# Designing a minibinder for phosphoglycolate phosphatase

An arginine sits on a loop of phosphoglycolate phosphatase from Rhodobacterales, beside a largely helical patch of surface. Its side chain offers a binder a positive charge, hydrogen bond donors and a long flank to lean on. This arginine and its surroundings are the site for a 68-residue minibinder.

The target sequence: MKVRAVLFDCDGVLVDSESQGFALMQEELAAYGLPLSLEALETSFVGGTIEDVATRARDRGARLPEDWVEQFYAKLYQRLGEGTDLIPGIADLLDRLDAAGIVYGVGSNGRTAKMEVTLGQHPDIRARFEGRMFSGQELGCPKPDPGLYLHVARALKTDPAQCVVIEDSPTGARGAQAAGIRCLGYAPHGTHAALEAAGATLFTDMAQVPGLIGLD

The starting binder: RKKLLKAIYEFLKERGVKVPSPSDDFEDLVEAASKLSDKDFLKFIVKNAVIDEKLFDKFLKAARRKRR

Structure prediction before any mutation:
Amino acid sequence: MKVRAVLFDCDGVLVDSESQGFALMQEELAAYGLPLSLEALETSFVGGTIEDVATRARDRGARLPEDWVEQFYAKLYQRLGEGTDLIPGIADLLDRLDAAGIVYGVGSNGRTAKMEVTLGQHPDIRARFEGRMFSGQELGCPKPDPGLYLHVARALKTDPAQCVVIEDSPTGARGAQAAGIRCLGYAPHGTHAALEAAGATLFTDMAQVPGLIGLD
Amino acid sequence: RKKLLKAIYEFLKERGVKVPSPSDDFEDLVEAASKLSDKDFLKFIVKNAVIDEKLFDKFLKAARRKRR
């Protein structure tokens, strides 16, 4: 099947928002009595909500205020708004997709507000996704529910069999698999067993994507 | 609900954006917010997005639509 649409994850695929979130989490937990390395923090809190983080951190001795989750989100939005970079190679990739007549859109488990804070800092890129950005949380079908990526495919008027999802998370890859959509897994450090196990074909550089989807 | 609309009004007033009459009117505030500069629109989201998430998300979609 010829690829006619690319369905992007946002965080960790279009924008480098994840490293800022973990850095803030590390600072906050240390300030409240649970200092962890970034490695330990990623291992200990993978896949959880900030509410889950608060619960697990308190169980481990962190003295988090009652309203810490709300405070954390406010600080996170502030930090993301001060600067959030595009993932390397995204602008060039979108240019190649445009030249090939391949449409694209975004499916994120984050709020639209988060996408506007992060992706909105890059107005040329943001404009390319106008009317094509969707939040699974707001639609009621967050990943791994197949509904999010099926919704994006439908909005792009493209058969799921002619779509490719680009993801960086096992949860998102499972959402693509449940939707019957081919998934490419962005793993810039070379390996990601959980992402591969969730059904993604791994790649390390956005420049590889045109070859992976049958463009030269 | 009233807290978010008041916070939005104060944000717009601080930026010198004219808001018609003393305003907790959703549509008037949407119209005014849609006129913010790109820089101020980003700050608007940062400051207000967590006050009332459901109402803010509805507001943001309406304001974004008018900015096209």
């Amino acid at each position: 099947m010829k690829v006619r649409a690319v369905l992007f994850d946002c965080d960790g695929v279009l924008v480098d928002s994840e490293s800022q979130g973990f850095a803030l989490m590390q600072e906050e937990l240390a300030a409240y009595g649970l200092p962890l390395s970034l490695e330990a923090l990623e291992t200990s809190f993978v896949g959880g909500t900030i509410e889950d983080v608060a619960t697990r951190a308190r169980d481990r001795g962190a003295r988090l205020p009652e309203d810490w989750v709300e405070q954390f989100y406010a600080k996170l939005y502030q930090r993301l708004g001060e600067g959030t970079d595009l993932i390397p190679g995204i602008a060039d990739l979108l240019d190649r997709l445009d030249a090939a007549g391949i449409v694209y859109g975004v499916g994120s488990n984050g709020r639209t507000a988060k996408m506007e804070v992060t992706l909105g800092q890059h107005p040329d890129i943001r404009a390319r996704f106008e009317g094509r950005m969707f939040s699974g949380q707001e639609l009621g079908c967050p990943k791994p529910d197949p509904g999010l990526y099926l919704h994006v495919a439908r909005a792009l008027k493209t058969d799921p069999a002619q779509c490719v999802v680009i993801e960086d998370s096992p949860t998102g890859a499972r959402g693509a698999q449940a939707a019957g959509i081919r998934c490419l897994g962005y793993a810039p450090h070379g390996t990601h067993a959980a992402l591969e196990a969730a059904g993604a074909t791994l790649f390390t550089d956005m420049a590889q994507v045109p070859g992976l989807i049958g463009l030269d | 609900r009233k807290k978010l609309l008041k916070a939005i009004y104060e944000f717009l007033k601080e930026r010198g954006v004219k808001v018609p009459s003393p305003s907790d009117d959703f549509e008037d505030l949407v119209e005014a917010a849609s006129k913010l500069s790109d820089k101020d629109f980003l700050k608007f989201i940062v400051k207000n997005a967590v006050i009332d998430e459901k109402l803010f998300d509805k507001f943001l979609k309406a304001a974004r639509r008018k900015r096209r």

The binder's third helix lies against the target's Tyr77, Ala113 and Val117, while its fourth meets charged target residues, including that arginine, Arg111. All structures and binding outcomes here come from computed models of the complex, not from measurements. Each variant mutates the parent sequence, meaning the best binder so far.

1. What does tryptophan in place of Arg64 do? This arginine, on the fourth helix, forms salt bridges with the target's Glu116 and Glu130, close to its like-charged Arg126. The mutation is predicted to be harmful and is dropped. The variant has no reliable placement on the target, but a plausible cause is that a neutral ring cannot replace the charge pairing.

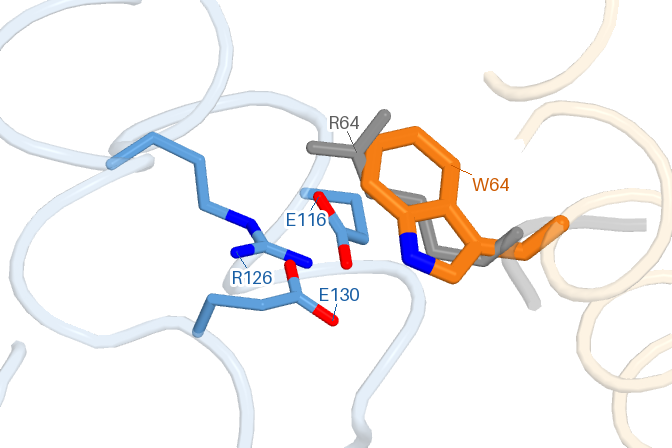
Tryptophan (orange) in place of Arg64 (gray), with the target's Glu116, Arg126 and Glu130 (blue). Each close-up shows one of several predicted models, with close polar atoms joined by dashes; the text counts only contacts that most of the models share.

2. How does leucine in place of Phe44 fare? The phenylalanine belongs to the third helix but makes no lasting contact with the target. The swap is predicted to be harmless, with no real gain, so the parent sequence stands. Leucine makes no steady contact either, which probably explains the indifference.

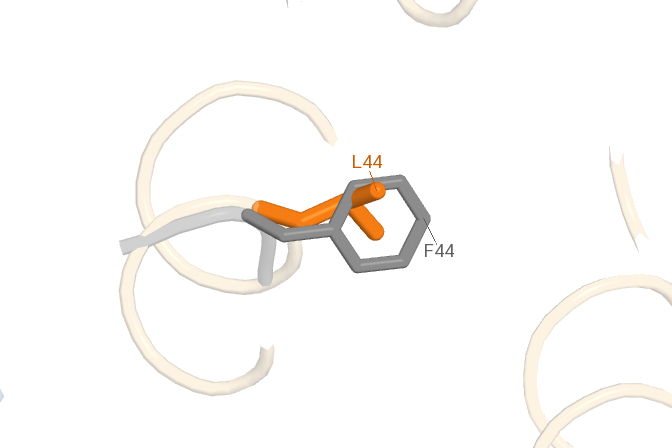
Leucine in place of Phe44, with no target residue near enough to draw.

3. What about methionine in place of Val50? This third-helix valine rests against the target's Tyr73, Ala74 and Tyr77. The variant outperforms in silico and becomes the parent sequence. Methionine touches the same residues, so any advantage presumably lies in fit: a longer, flexible, sulfur-bearing side chain can mould itself to aromatic rings.

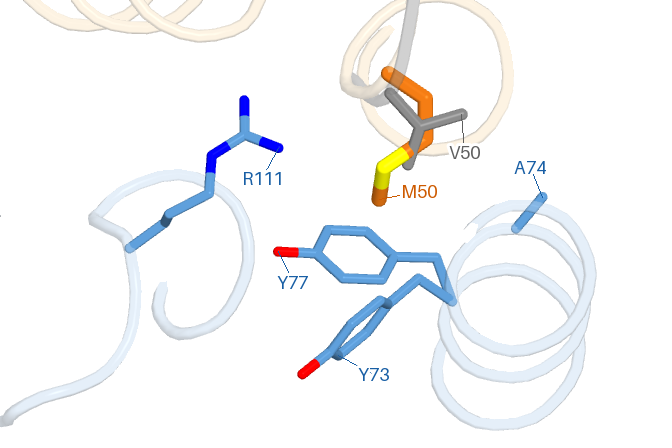
Methionine in place of Val50, with the target's Tyr73, Ala74, Tyr77 and Arg111.

4. What comes of tyrosine in place of Arg64? The arginine now lies against the target's Glu116 and Arg126, with salt bridges to Glu116 and Glu130. This variant underperforms in silico, and arginine stays. Tyrosine keeps the packing but forms neither salt bridge, suggesting that positive charge matters here.

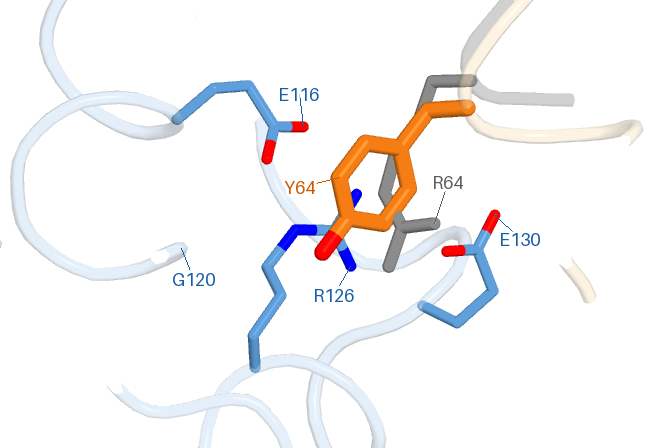
Tyrosine in place of Arg64, with the target's Glu116, Gly120, Arg126 and Glu130.

5. How does the interface respond to aspartate in place of Ala49? This third-helix alanine touches the target's Tyr77, and its backbone hydrogen bonds to Arg111. The mutation is predicted to be very harmful and is discarded. No dependable bound arrangement emerges. Despite the nearby arginine, the spot may be too enclosed for a larger, charged group that prefers water.

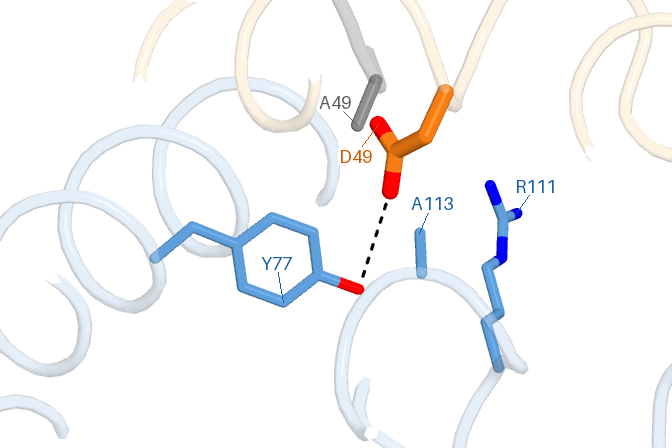
Aspartate in place of Ala49, with the target's Tyr77, Arg111 and Ala113.

6. What happens with glutamine in place of Arg68? The binder's terminal residue initially paired with the target's Glu130, but has no stable partner in the current parent sequence. The change is predicted to be helpful and is kept. Glutamine touches Glu130 and hydrogen bonds to it, perhaps because its shorter reach suits the gap. Elsewhere, the binder's Leu42, Phe56 and Leu60 lose contact with the target's Val117, Ala113 and Glu116, respectively, so the new bond may not be the whole explanation.

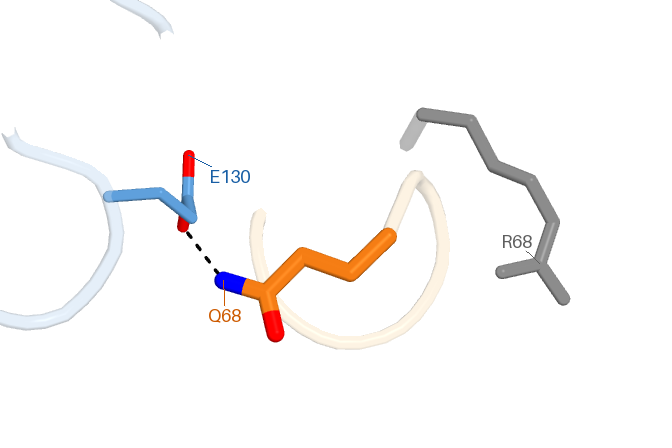
Glutamine in place of Arg68, with the target's Glu130.

7. What is the effect of tryptophan in place of Glu53? This fourth-helix glutamate lies along the target's Arg111 and forms a salt bridge with it. In silico, the variant underperforms by a wide margin and is set aside. Its position on the target is uncertain. Tryptophan can stack on arginine, but here the ring may simply be too bulky.

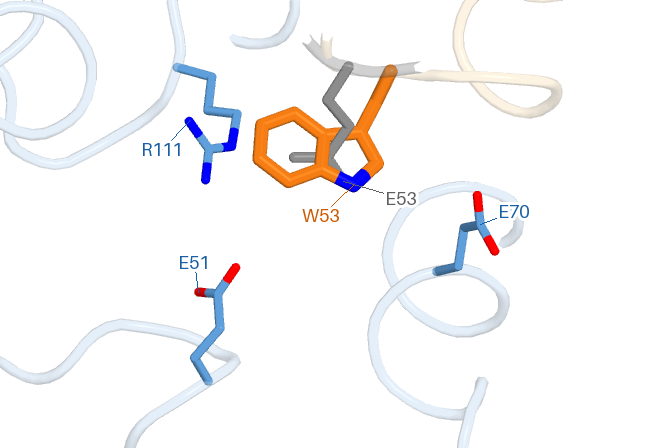
Tryptophan in place of Glu53, with the target's Glu51, Glu70 and Arg111.

8. What if alanine in place of Val46 comes together with glutamine in place of Glu53? The valine, on the third helix, contacts the target's Tyr77, Gln78 and Val117, while the glutamate pairs with Arg111. The combination outperforms in silico, and both mutations carry forward. Alanine only grazes valine's partners, and glutamine stays against Arg111 without the salt bridge. The binder's Leu42 also reaches the target's Gly120, while its Gln68 stops packing against Glu130. A smaller residue may let the helix settle differently, but neither mutation can be credited alone.

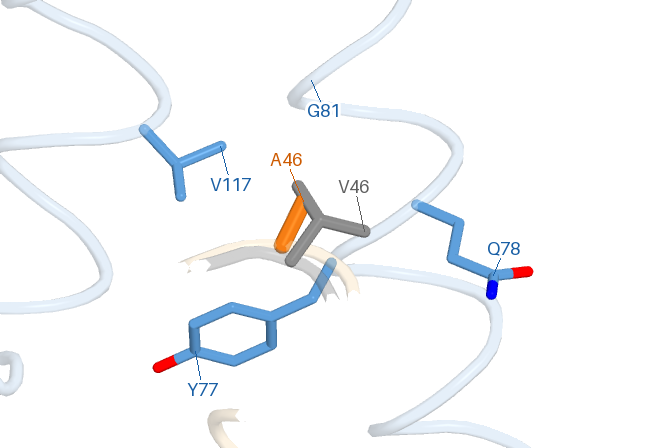
Alanine in place of Val46, with the target's Tyr77, Gln78, Gly81 and Val117.

9. And tryptophan in place of Gln53? The newly installed glutamine leans on the target's Arg111. Replacing it is predicted to be very harmful, so it remains. Again there is no trustworthy model of the complex. With no salt bridge to lose this time, bulk looks the likelier problem.

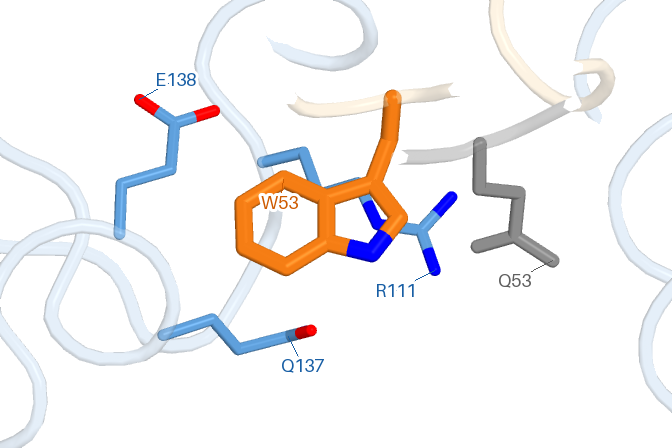
Tryptophan in place of Gln53, with the target's Arg111, Gln137 and Glu138.

10. How does isoleucine in place of Ala49 do? Alanine still meets the target's Tyr77 and bonds through its backbone to Arg111. The variant underperforms in silico and is not kept. Isoleucine preserves these interactions and adds packing against Arg111 and Ala113. The binder's Gln53 gains a hydrogen bond to Arg111 and its Arg64 a salt bridge to the target's Glu130, while its Leu60 leaves the target's Thr112. The contacts do not readily explain the result, though crowding is possible.

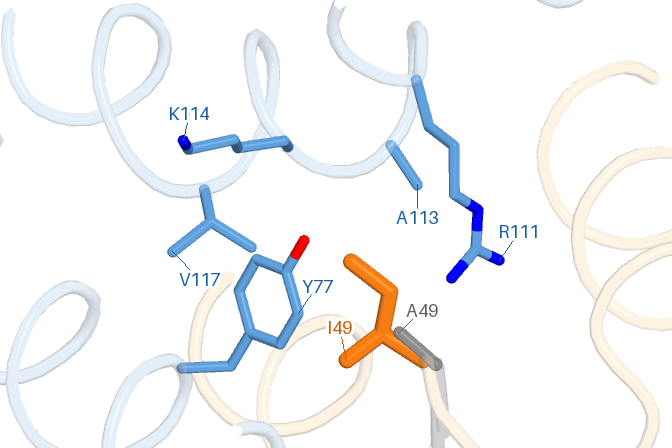
Isoleucine in place of Ala49, with the target's Tyr77, Arg111, Ala113, Lys114 and Val117.

11. What does aspartate in place of Ala49 do in the updated parent sequence? The alanine's target partners remain Tyr77 and Arg111. Once more the mutation is predicted to be very harmful and is rejected. The binder cannot be placed with confidence, suggesting a local mismatch that the intervening mutations have not relieved.

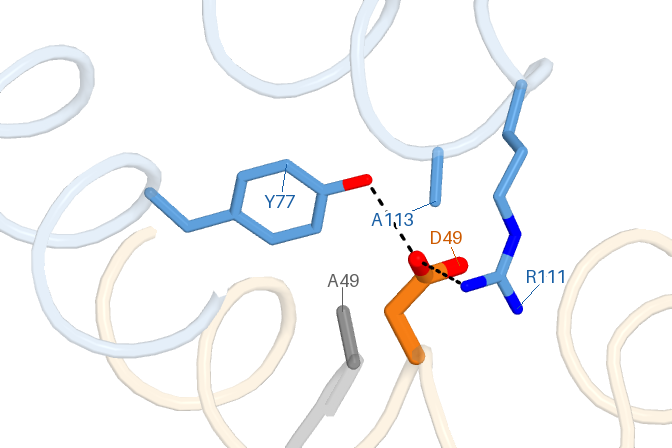
Aspartate in place of Ala49, beside the target's Tyr77, Arg111 and Ala113.

12. What follows from methionine in place of Ile45? This third-helix isoleucine sits against the target's Ala113, Glu116 and Val117. The variant underperforms severely in silico, and isoleucine is retained. The modelled complex is too uncertain to reveal new contacts. Both side chains are hydrophobic, so isoleucine's compact, branched shape is probably what counts.

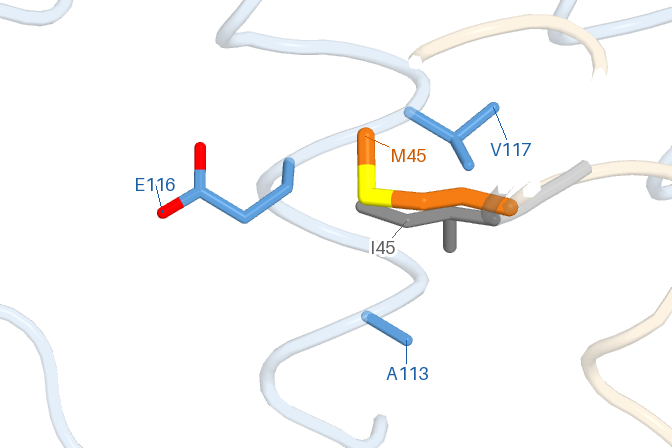
Methionine in place of Ile45, with the target's Ala113, Glu116 and Val117.

13. How about isoleucine in place of Ala46? The alanine just brushes the target's Tyr77, Gln78 and Val117. This mutation is predicted to be very harmful and goes no further. Isoleucine presses against those residues, while the binder's Leu42 trades the target's Gly120 and Gln121 for Val117. The added bulk may prop the helix in a less favorable position.

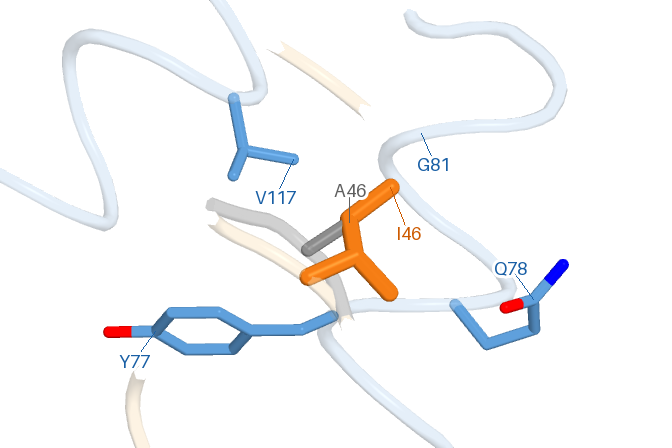
Isoleucine in place of Ala46, with the target's Tyr77, Gln78, Gly81 and Val117.

14. What does glutamate in place of Ala49 bring? Alanine offers a methyl group to the target's Tyr77 and a backbone hydrogen bond to Arg111. The variant heavily underperforms in silico, leaving the parent sequence unchanged. No convincing binding mode appears, and the longer acid seems to share aspartate's problems of size and charge.

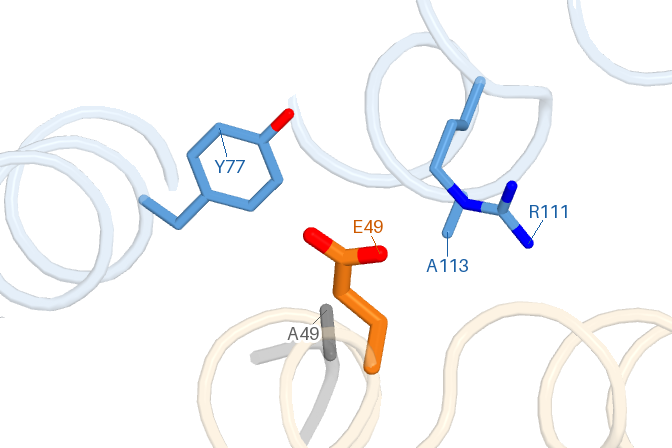
Glutamate in place of Ala49, with the target's Tyr77, Arg111 and Ala113.

15. Where does valine in place of Leu42 lead? This third-helix leucine contacts the target's Gly120 and Gln121. The mutation is predicted to be helpful and joins the parent sequence. Valine keeps those partners and adds the target's Val117, perhaps because a shorter side chain nestles more easily against that helix.

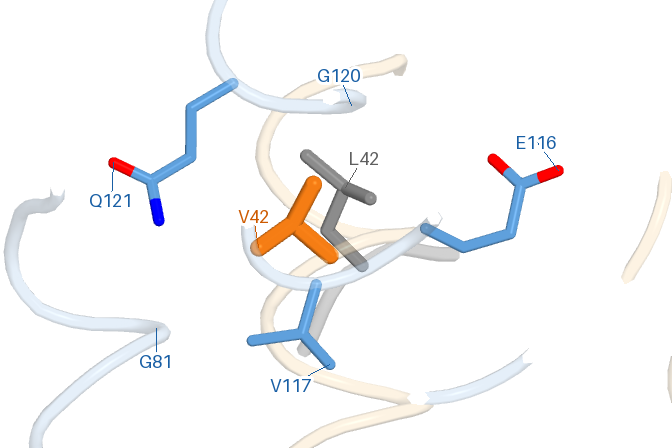
Valine in place of Leu42, with the target's Gly81, Glu116, Val117, Gly120 and Gln121.

16. What about lysine in place of Arg15 together with asparagine in place of Lys47? Arg15, on the first helix, has no consistent target contact, and Lys47, on the third, only skims the target's Gln78. The pair is predicted to be harmless but no real improvement, and is not adopted. Lys15 likewise finds no steady partner, Asn47 hydrogen bonds to Gln78, and the binder's Ala46 loses touch with the target's Val117. Gain and loss may cancel.

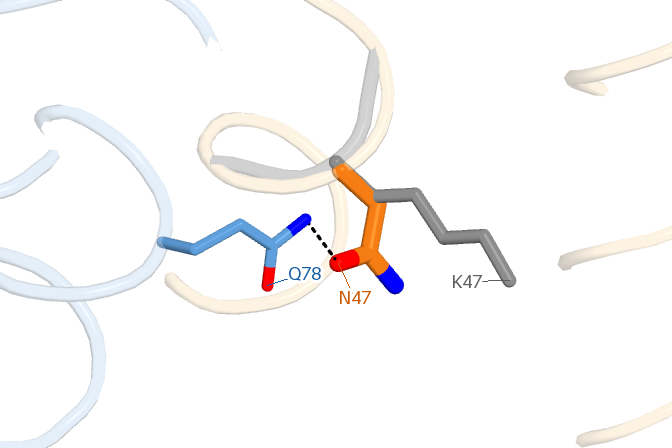
Asparagine in place of Lys47, with the target's Gln78.

The best design is variant 15, which carries Val42, Ala46, Met50, Gln53 and Gln68. It far outperforms the starting binder in silico, and its interface is predicted with confidence.

Its sequence: RKKLLKAIYEFLKERGVKVPSPSDDFEDLVEAASKLSDKDFVKFIAKNAMIDQKLFDKFLKAARRKRQ

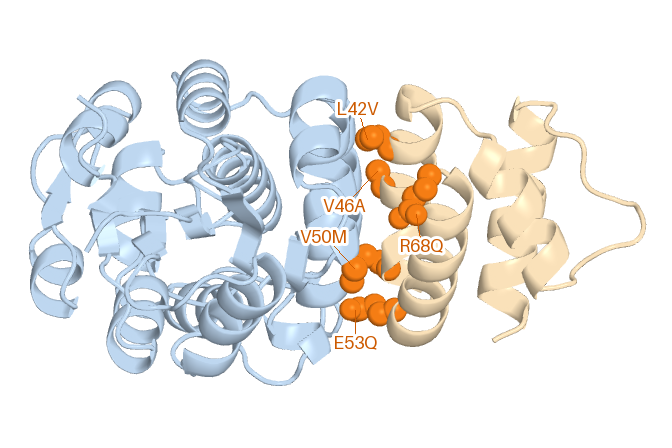
The final complex, with the target pale blue, the binder pale orange and side chains that differ from the start as orange spheres.

What does this target want from a binder? On the binder's third helix, the predictions favor hydrophobic side chains of particular sizes. Branched Val42 and Ile45 meet the surface around the target's Val117, small alanines occupy positions 46 and 49, and flexible Met50 reaches the target's Tyr73 and Tyr77.

Beyond that helix, the favored contacts are largely polar. The target's Arg111 is held by the binder's Ala49 backbone, Gln53 and Asp57. The binder's Arg64 pairs with the target's Glu116, and its Gln68 hydrogen bonds to Glu130. Its Leu60 adds packing against the target's Thr112 and Ala113, although neither Leu60 nor Asp57 is tested by mutation.

The predictions argue against acids or extra bulk at binder position 49, isoleucine at 46, methionine at 45, tryptophan at 53 and aromatic rings in place of Arg64. They favor side chains that fit the available space over larger ones that merely touch more of the target.